Side-chain swaps in a nanobody against an aspartyl protease from Candidatus Kentron

The binder covers a mixed surface on the target, an aspartyl protease from an unclassified Candidatus Kentron bacterium. Greasy and proline-rich patches lie beside acidic side chains, a basic one and a few polar groups, spread over strands, loops and a short helical stretch. The binder is a nanobody, a single antibody domain that reaches its target mainly through three variable loops, CDR1, CDR2 and CDR3. Residues are numbered sequentially along each chain.

Target sequence: MGMFKKSVTVSNLFHMDKRFQADFWVDTGALYSFIPEDFLEEIHVEPTGKRNLILADGRTDTRLFGACNFEIDGFEEAVPCPIIFAPKASLFLLGATALENFGVGVDPISRDLKPILAVMGGFLASSGKAN

Starting binder sequence: QVQLQESGGGLVQAGGSLRLSCAVSGISSGYLDIYWYRQAPGKQRELVAIIFKDLNIMYADSAKGRFTISRDNTKNTVYLQMDNLKPEDTAVYYCNARKGGRSYWGQGTQVTVSS

Modelled complex:
């Protein structure tokens, strides 16, 4: 899993003029995207609930949860994506649910996001090889 | 394949109510985030309400306190109950879902609120 960044414009779902742009680390190991809470507060994003997160060491952490519009550099569509309110000064993480909502995957050779087709069970190249 | 079909629109006097339905086929609606949008003539399409697959709900300011979104998985349908309707609510209402990077739209249902 290669580490690289993508420029993302984040906007309030209901007030598209309230927005910011930041570089997000692409992290397929994170289920949700993470945004520092002060940036969300600046664009008036209201939390809609909480999520219990299981950290890599097995500890749990409870964070506020919400959603924003994402516009990823290289893709024209603004896509609503779930986000976690992270502590101030945290990294911006682009998580698996955002990638799924955009229909993109990581290309490890180019270290960039690429559109993917839905893969029906057993049709991956490795599955075909195993037969 | 996912298909969405709206129904329940019509002509109503100001102060009245309508319930819109978004019938989902091809997948259980419980696996989808469902969005209600509206578009008035000459205006941009605007988001009105969302019900996420985990049942969290968000509303636009114009809808808060008057509209209620809900999901009935036994009928595979998402509803938008619209109360205390105003002429400015006049629009074509669309339900929308996303799956696998694809966006699925219904054909829309007209809501017209007369003064």
């Amino acid at each position: 899993m290669g580490m690289f960044k993508k420029s993302v414009t984040v906007s309030n779902l209901f007030h598209m003029d309230k927005r910011f742009q930041a570089d997000f680390w692409v992290d397929t190991g994170a289920l949700y995207s993470f945004i520092p809470e002060d940036f969300l507060e600046e664009i008036h994003v209201e939390p809609t609930g909480k999520r219990n997160l299981i950290l890599a060491d097995g500890r749990t952490d409870t964070r506020l949860f919400g959603a924003c519009n994402f516009e990823i550099d290289g893709f024209e569509e603004a896509v609503p994506c779930p986000i976690i309110f992270a502590p101030k000064a945290s990294l911006f993480l682009l998580g698996a649910t955002a990638l799924e909502n955009f229909g993109v995957g990581v290309d490890p050779i180019s270290r960039d996001l690429k559109p993917i087709l839905a893969v029906m069970g057993g049709f991956l190249a490795s599955s075909g090889k195993a037969n | 394949q996912v298909q969405l079909q709206e129904s329940g629109g019509g002509l109503v006097q100001a102060g009245g109510s309508l319930r819109l339905s978004c019938a989902v086929s091809g997948i259980s609606s419980g696996y989808l985030d469902i969005y209600w949008y509206r578009q008035a003539p000459g205006k941009q399409r605007e988001l009105v309400a969302i019900i996420f697959k985990d049942l969290n709900i968000m509303y636009a300011d114009s809808a808060k306190g008057r509209f209620t979104i809900s999901r009935d998985n036994t009928k595979n349908t998402v509803y938008l109950q619209m109360d205390n309707l105003k002429p400015e609510d006049t629009a074509v209402y669309y339900c929308n879902a996303r799956k696998g990077g694809r966006s699925y739209w219904g054909q829309g249902t007209q809501v017209t609120v007369s003064s």

All structures here are modelled, and whether a swap strengthens, weakens or maintains binding is likewise a computed verdict, not a measurement.

In the starting model, the binder's CDR2 faces target strand residues Thr48, Arg51 and Ala67 and loop residues Leu13 and Phe14. Binder Phe52 lies against Ala67, Met58 covers Leu13, Phe14, Thr48 and Ala67, and Asp54 forms a salt bridge with Arg51. Tyr35 in CDR1 rests on target Pro80. In CDR3, Arg98 pairs with target Glu77 and lies along Val79, while the backbone of Gly101 hydrogen-bonds to the backbone of Glu100. Framework residues Leu47 and Ala60 sit against Phe14, and Lys64 forms a salt bridge with Glu46. This design is the first reference; a variant replaces it only when it is predicted to be better.

Round one makes two swaps in CDR2, Phe52 to Asp and Tyr59 to Ala. Predicted affinity stays level, and the reference is kept. Phe52 gives up its place against target Ala67, and Asp52 finds no lasting partner. Position 59 only grazes Phe14 before and after. Elsewhere, Asp54 loses its salt bridge with Arg51, but Asn56 gains a hydrogen bond to Thr48 and Gly101 a backbone one with Asn101. These gains may offset the losses.

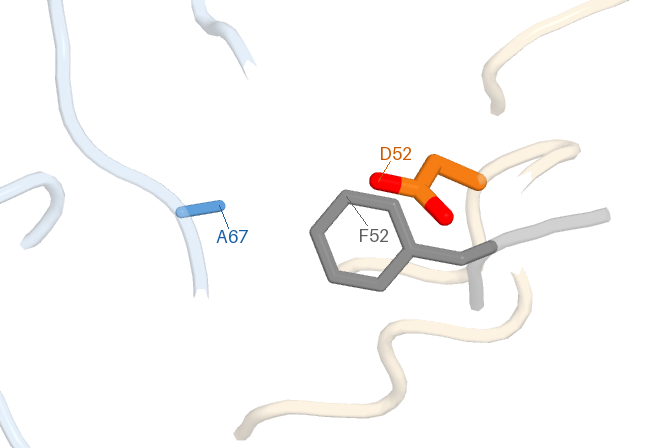
Phe52 to Asp in close-up, with the old side chain in gray, the new one in orange and target Ala67 in blue. In every panel, a dashed line is a polar contact in that particular model; the discussion ignores those that don't recur across predictions.

Round two swaps Asn56 to Leu in CDR2 and Arg98 to Glu in CDR3. The pair scores on a par with the reference, which stays in place. Asn56 makes only slight contact with Thr48, Gly49, Arg51 and Phe65, whereas Leu56 settles against Thr48 and Phe65. At the other end, Arg98 loses its salt bridge with Glu77, and Glu98 brings a second negative charge near that residue. The better greasy contact at 56 may compensate for the poorer charge match at 98, but the two effects are not separated.

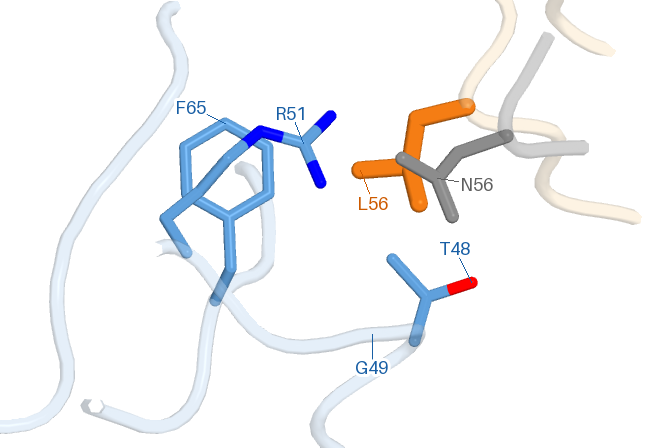
Asn56 to Leu, shown with target residues Thr48, Gly49, Arg51 and Phe65.

Round three swaps Asn56 to Gln and its CDR2 neighbour Ile57 to Leu. This variant is superior by the score and becomes the new reference. Gln56 hydrogen-bonds to Thr48 and to the backbone of Gly66, and also lies against Thr48, Phe65 and Gly66, where Asn56 had only light contact. Position 57 touches Thr48 lightly with either side chain. The longer polar side chain of Gln56 probably helps, since it combines reach with hydrogen bonding, though the share owed to Leu57 is unknown.

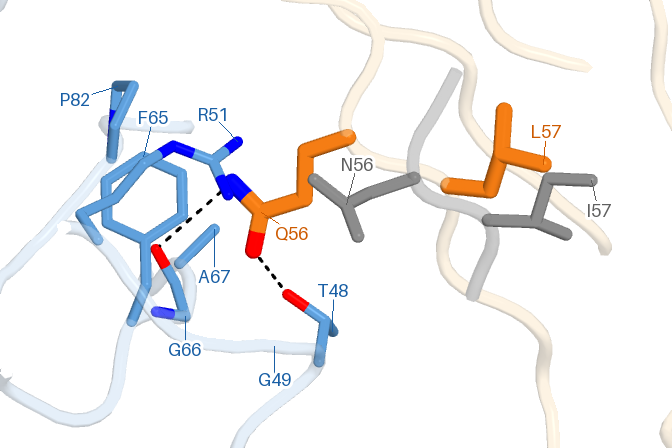
Asn56 to Gln and Ile57 to Leu, with target residues including Thr48, Phe65 and Gly66.

Round four is a single swap in CDR3, Gly100 to Asp. It is predicted neither to stabilize nor to destabilize the complex, so the reference does not change. Gly100 brushes the target's Glu100, Asn101, Phe102 and Gly103. Asp100 places a negative charge close to the negative Glu100, which should be unfavorable. Phe52 meanwhile picks up contact with Pro82, which may balance that cost.

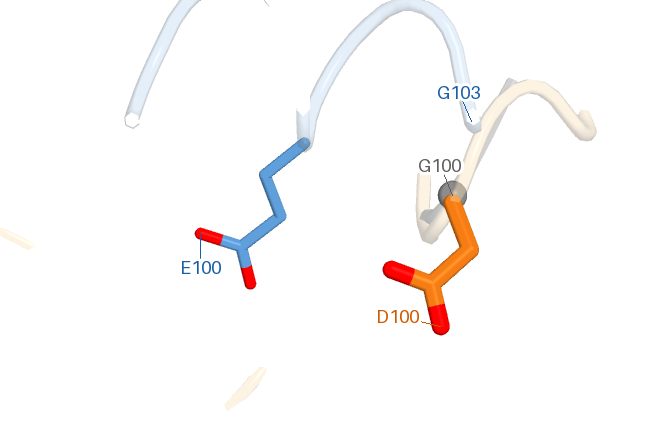
Gly100 to Asp on the binder, beside target residues Glu100 and Gly103.

Round five swaps Tyr31 to Pro in CDR1 and Phe52 to Lys in CDR2. Predicted affinity falls sharply, and the reference is retained. In the reference, Tyr31 has no lasting target contact, while Phe52 covers Ala67 and Pro80. The variant's modelled placement is too uncertain for its new contacts to be read. A charged lysine is a poor match for a greasy patch, which may contribute, but the effect of Pro31 cannot be separated from it.

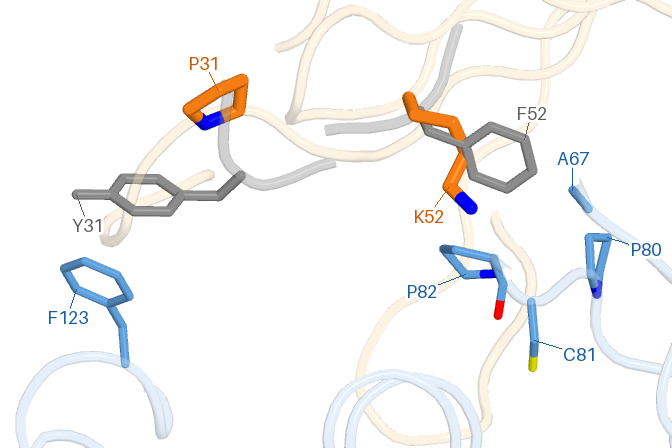
Phe52 to Lys and Tyr31 to Pro, with the variant laid onto the earlier design's pose near target residues Ala67, Pro80, Cys81 and Pro82.

Round six combines three swaps: Ile50 to Met in CDR2, and Arg98 to Ser and Gly101 to Gln in CDR3. The variant scores far below the reference, which carries forward. Ile50 had rested on Leu13, Arg98 had paired with Glu77 while lying along Val79 and Pro80, and Gly101 had shared a backbone hydrogen bond with Asn101. The model gives no dependable position for the replacements. Serine is too short and uncharged to stand in for arginine's salt bridge, a likely part of the loss, but the three swaps cannot be told apart.

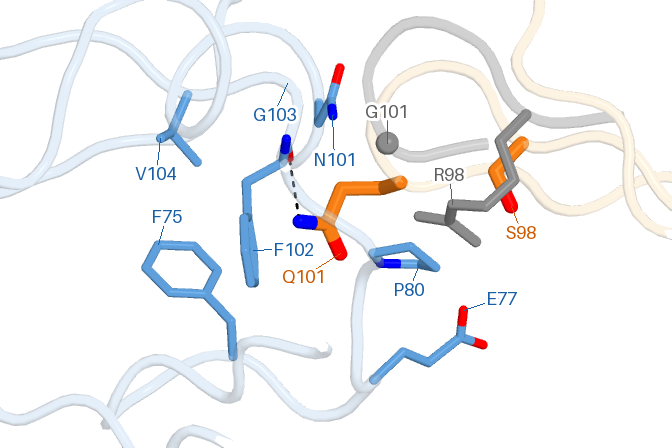
Arg98 to Ser and Gly101 to Gln, with target residues including Glu77, Pro80 and Asn101.

Round seven tests one CDR2 swap, Met58 to Val. It is predicted to improve binding, and the variant takes over as the reference. Val58 keeps its hold on Leu13 and Phe14 but gives up Thr48 and Ala67. Around it, Ile50 gains Pro80, Phe52 gains Pro82, and Asp54 gains a hydrogen bond to Tyr32, while Leu47 loses Leu13. The smaller valine may let neighboring side chains settle more closely, which would explain why less contact at 58 comes with a better result.

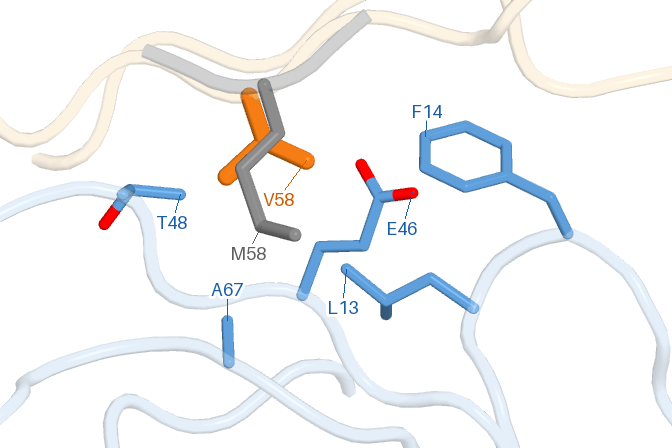
Met58 to Val, shown with target residues Leu13, Phe14, Glu46, Thr48 and Ala67.

Round eight swaps Asp33 to Asn in CDR1, Leu57 to Ala in CDR2 and Gly100 to Ala in CDR3. Together they are predicted to impair binding severely, and the reference stands. Asn33 gains a hydrogen bond to Asn101, which Asp33 only grazed. Leu55 gains contact with Tyr32 and Phe65, and the backbone of Asp54 hydrogen-bonds to Arg51. Against this, Ala57 loses its light touch on Thr48, Ala100 touches less of the helix than Gly100 did, and Gln56 loses both hydrogen bonds and its contact with Gly66. The loss of Gln56's polar contacts is a plausible cause, although no one swap can be blamed.

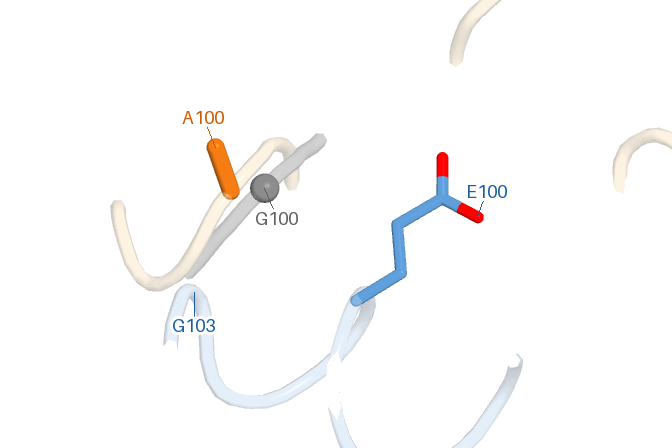
Gly100 to Ala on the binder, with target residues Glu100 and Gly103.

Round nine swaps Arg102 to Val in CDR3. By the score the variant matches the reference, which is left as it was. Neither side chain keeps a lasting contact with the target. That absence fits the flat result: at this position, arginine's charge appears to do little for the modelled interface.

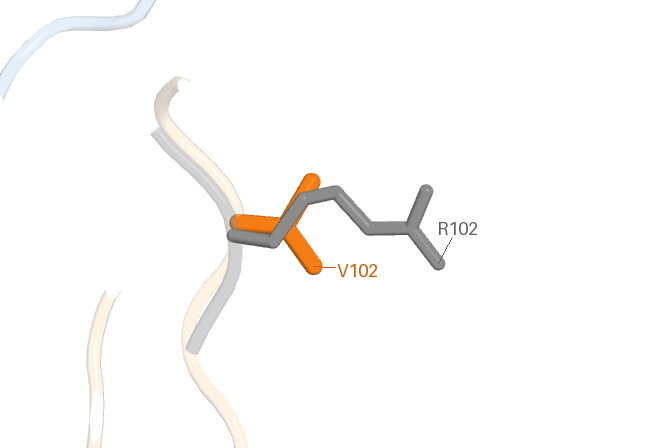
Arg102 to Val in CDR3, where no target residue is close enough to be drawn.

Round ten swaps two neighbors in CDR3, Lys99 to Arg and Gly100 to Arg. Predicted affinity neither rises nor falls, and the reference remains. Position 99 has no lasting target contact with either side chain, and both Gly100 and Arg100 brush Glu100, Asn101, Phe102 and Gly103. Arg98 loses its hydrogen bond to the backbone of Asn101, yet the score does not suffer. The contacts do not show what makes up for it.

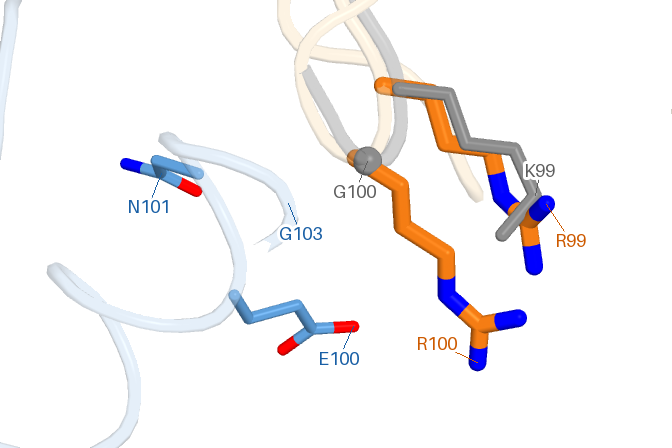
Lys99 to Arg and Gly100 to Arg on the binder, near target residues Glu100, Asn101 and Gly103.

Round eleven isolates Arg98 to Gln in CDR3. The variant is inferior by the score, and the reference holds. Arg98 pairs with Glu77, lies along Val79 and hydrogen-bonds to the backbone of Asn101; Gln98 merely grazes Val79. Lys99 gains a salt bridge with Glu100, but this does not rescue the design. Glutamine is polar but uncharged, so it cannot replace the salt bridge, the likeliest reason for the decline.

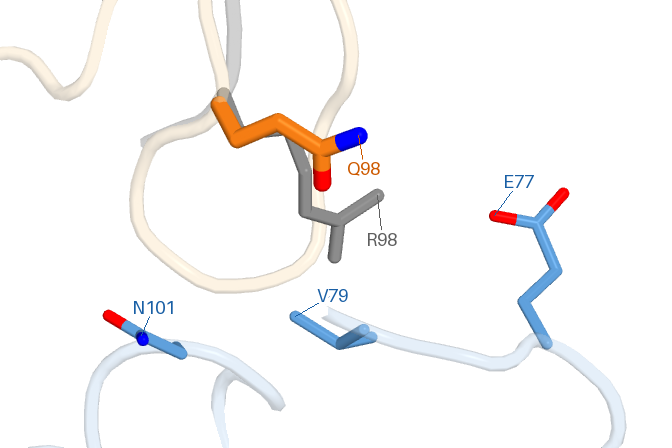
Arg98 to Gln, shown with target residues Glu77, Val79 and Asn101.

Round twelve swaps Phe52 to Tyr and Asp54 to Val in CDR2, and Gly101 to Tyr in CDR3. The combination is predicted to destabilize the complex strongly, so the reference is unchanged. Phe52 had covered Ala67, Pro80 and Pro82, Asp54 had hydrogen-bonded to Tyr32, and Gly101 had shared its backbone hydrogen bond with Asn101. The variant's placement is unreliable, so its contacts explain little. Valine cannot supply a side-chain hydrogen bond as aspartate can, but how much that matters beside the two tyrosines is open.

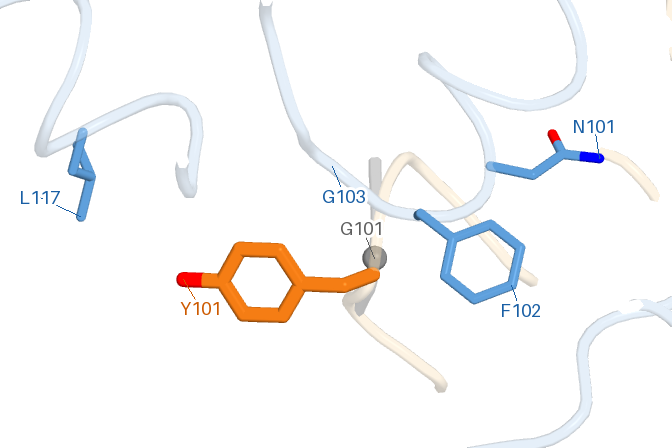
Gly101 to Tyr on the binder, with target residues Asn101, Phe102, Gly103 and Leu117.

Round thirteen pairs Arg98 to Gln with Gly100 to Arg, both in CDR3. Its score lies far below that of the reference, which is kept. Gln98 still rests on Val79 but loses the salt bridge with Glu77 and the hydrogen bond to Asn101. Arg100 makes only light contacts, now reaching Leu117, and Ile50 loses Pro80. Lys99 again pairs with Glu100. Losing the charge at 98 is harmful on its own in round eleven and probably contributes here; a new positive charge at 100 does not make up for it.

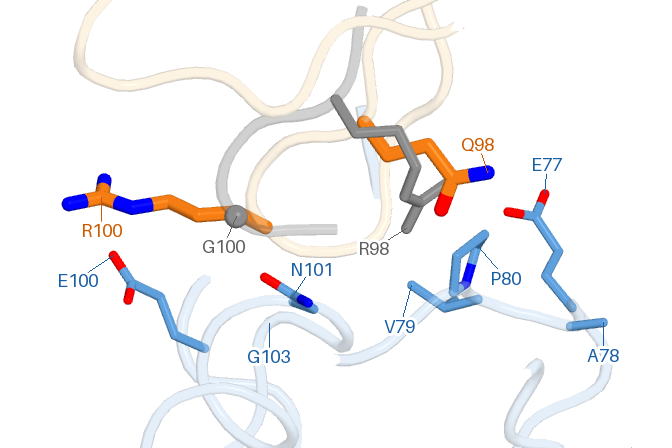
Arg98 to Gln and Gly100 to Arg on the binder, with target residues including Glu77, Val79, Glu100 and Asn101.

Round fourteen swaps Ile34 to Ser in CDR1, and Gly100 to Arg and Arg102 to Val in CDR3. Predicted affinity rises, and this variant becomes the reference. Positions 34 and 102 have no lasting target contact before or after. Arg100 still brushes Glu100, Asn101 and Gly103 but no longer Phe102. The contacts therefore do not explain the gain. Val102 alone made no difference in round nine, which leaves Ser34, Arg100 or the combination as candidates.

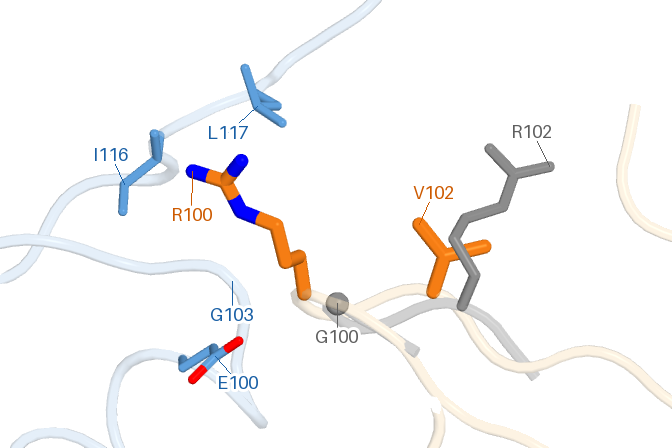
Gly100 to Arg and Arg102 to Val on the binder, near target residues Glu100, Gly103, Ile116 and Leu117.

Round fifteen swaps Tyr35 to Lys in CDR1, and Ile50 to Ser and Phe52 to Tyr in CDR2. The variant is predicted to bind much more weakly, and the reference survives. Tyr35 had rested on Pro80, Ile50 on Leu13 and Pro80, and Phe52 on Ala67, Pro80 and Pro82. No trustworthy placement emerges for the new side chains. Putting a charge and a small polar group where greasy contacts had been is a likely problem, though the swaps are not separated.

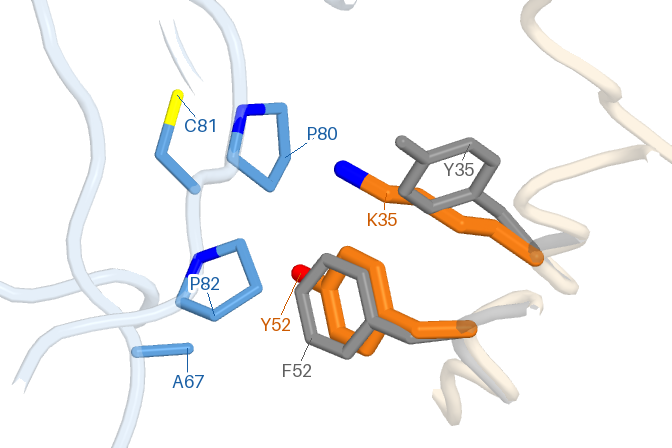
Phe52 to Tyr and Tyr35 to Lys, with the variant laid onto the earlier design's pose near target residues Ala67, Pro80, Cys81 and Pro82.

The best design overall is the round-fourteen variant, which carries Ser34, Gln56, Leu57, Val58, Arg100 and Val102. It is predicted to bind far better than the starting design.

Final binder sequence: QVQLQESGGGLVQAGGSLRLSCAVSGISSGYLDSYWYRQAPGKQRELVAIIFKDLQLVYADSAKGRFTISRDNTKNTVYLQMDNLKPEDTAVYYCNARKRGVSYWGQGTQVTVSS

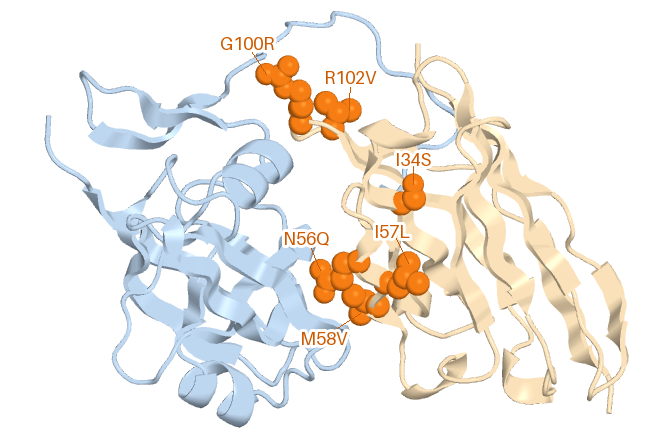
The whole final complex, with the target in pale blue, the binder in pale orange and the side chains that differ from the start as orange spheres.

For this target, the predictions favor a greasy center flanked by well-matched polar and charged contacts. Binder Tyr35, Ile50 and Phe52 meet Leu13, Ala67, Pro80 and Pro82, and aromatic or aliphatic side chains suit them. Combinations that put lysine at 35 or 52, or serine at 50, fare badly. Even tyrosine at 52 appears only in failing combinations, yet aspartate there was tolerated in the starting background, so the need for phenylalanine is not absolute.

Position 58 favors a compact greasy residue against Phe14, with valine better than methionine. Position 56 favors a side chain that can both reach and hydrogen-bond, as glutamine does with Thr48 and Gly66, though its benefit was seen only alongside Leu57. Asp54, now hydrogen-bonded to Tyr32, is best kept until it is tested alone.

In CDR3, a positive charge at 98 suits Glu77, and replacing it with glutamine alone is costly. Glutamate at 98 was tolerated alongside Leu56, a reminder that context can mask a loss. Gly101 provides a backbone hydrogen bond to Asn101, and larger side chains there appear only in failing combinations. Position 100 accepts aspartate or, in some settings, arginine, but arginine does not rescue a missing charge at 98. Position 102 is free to vary. Above all, the predictions advise against disturbing several contact residues at once.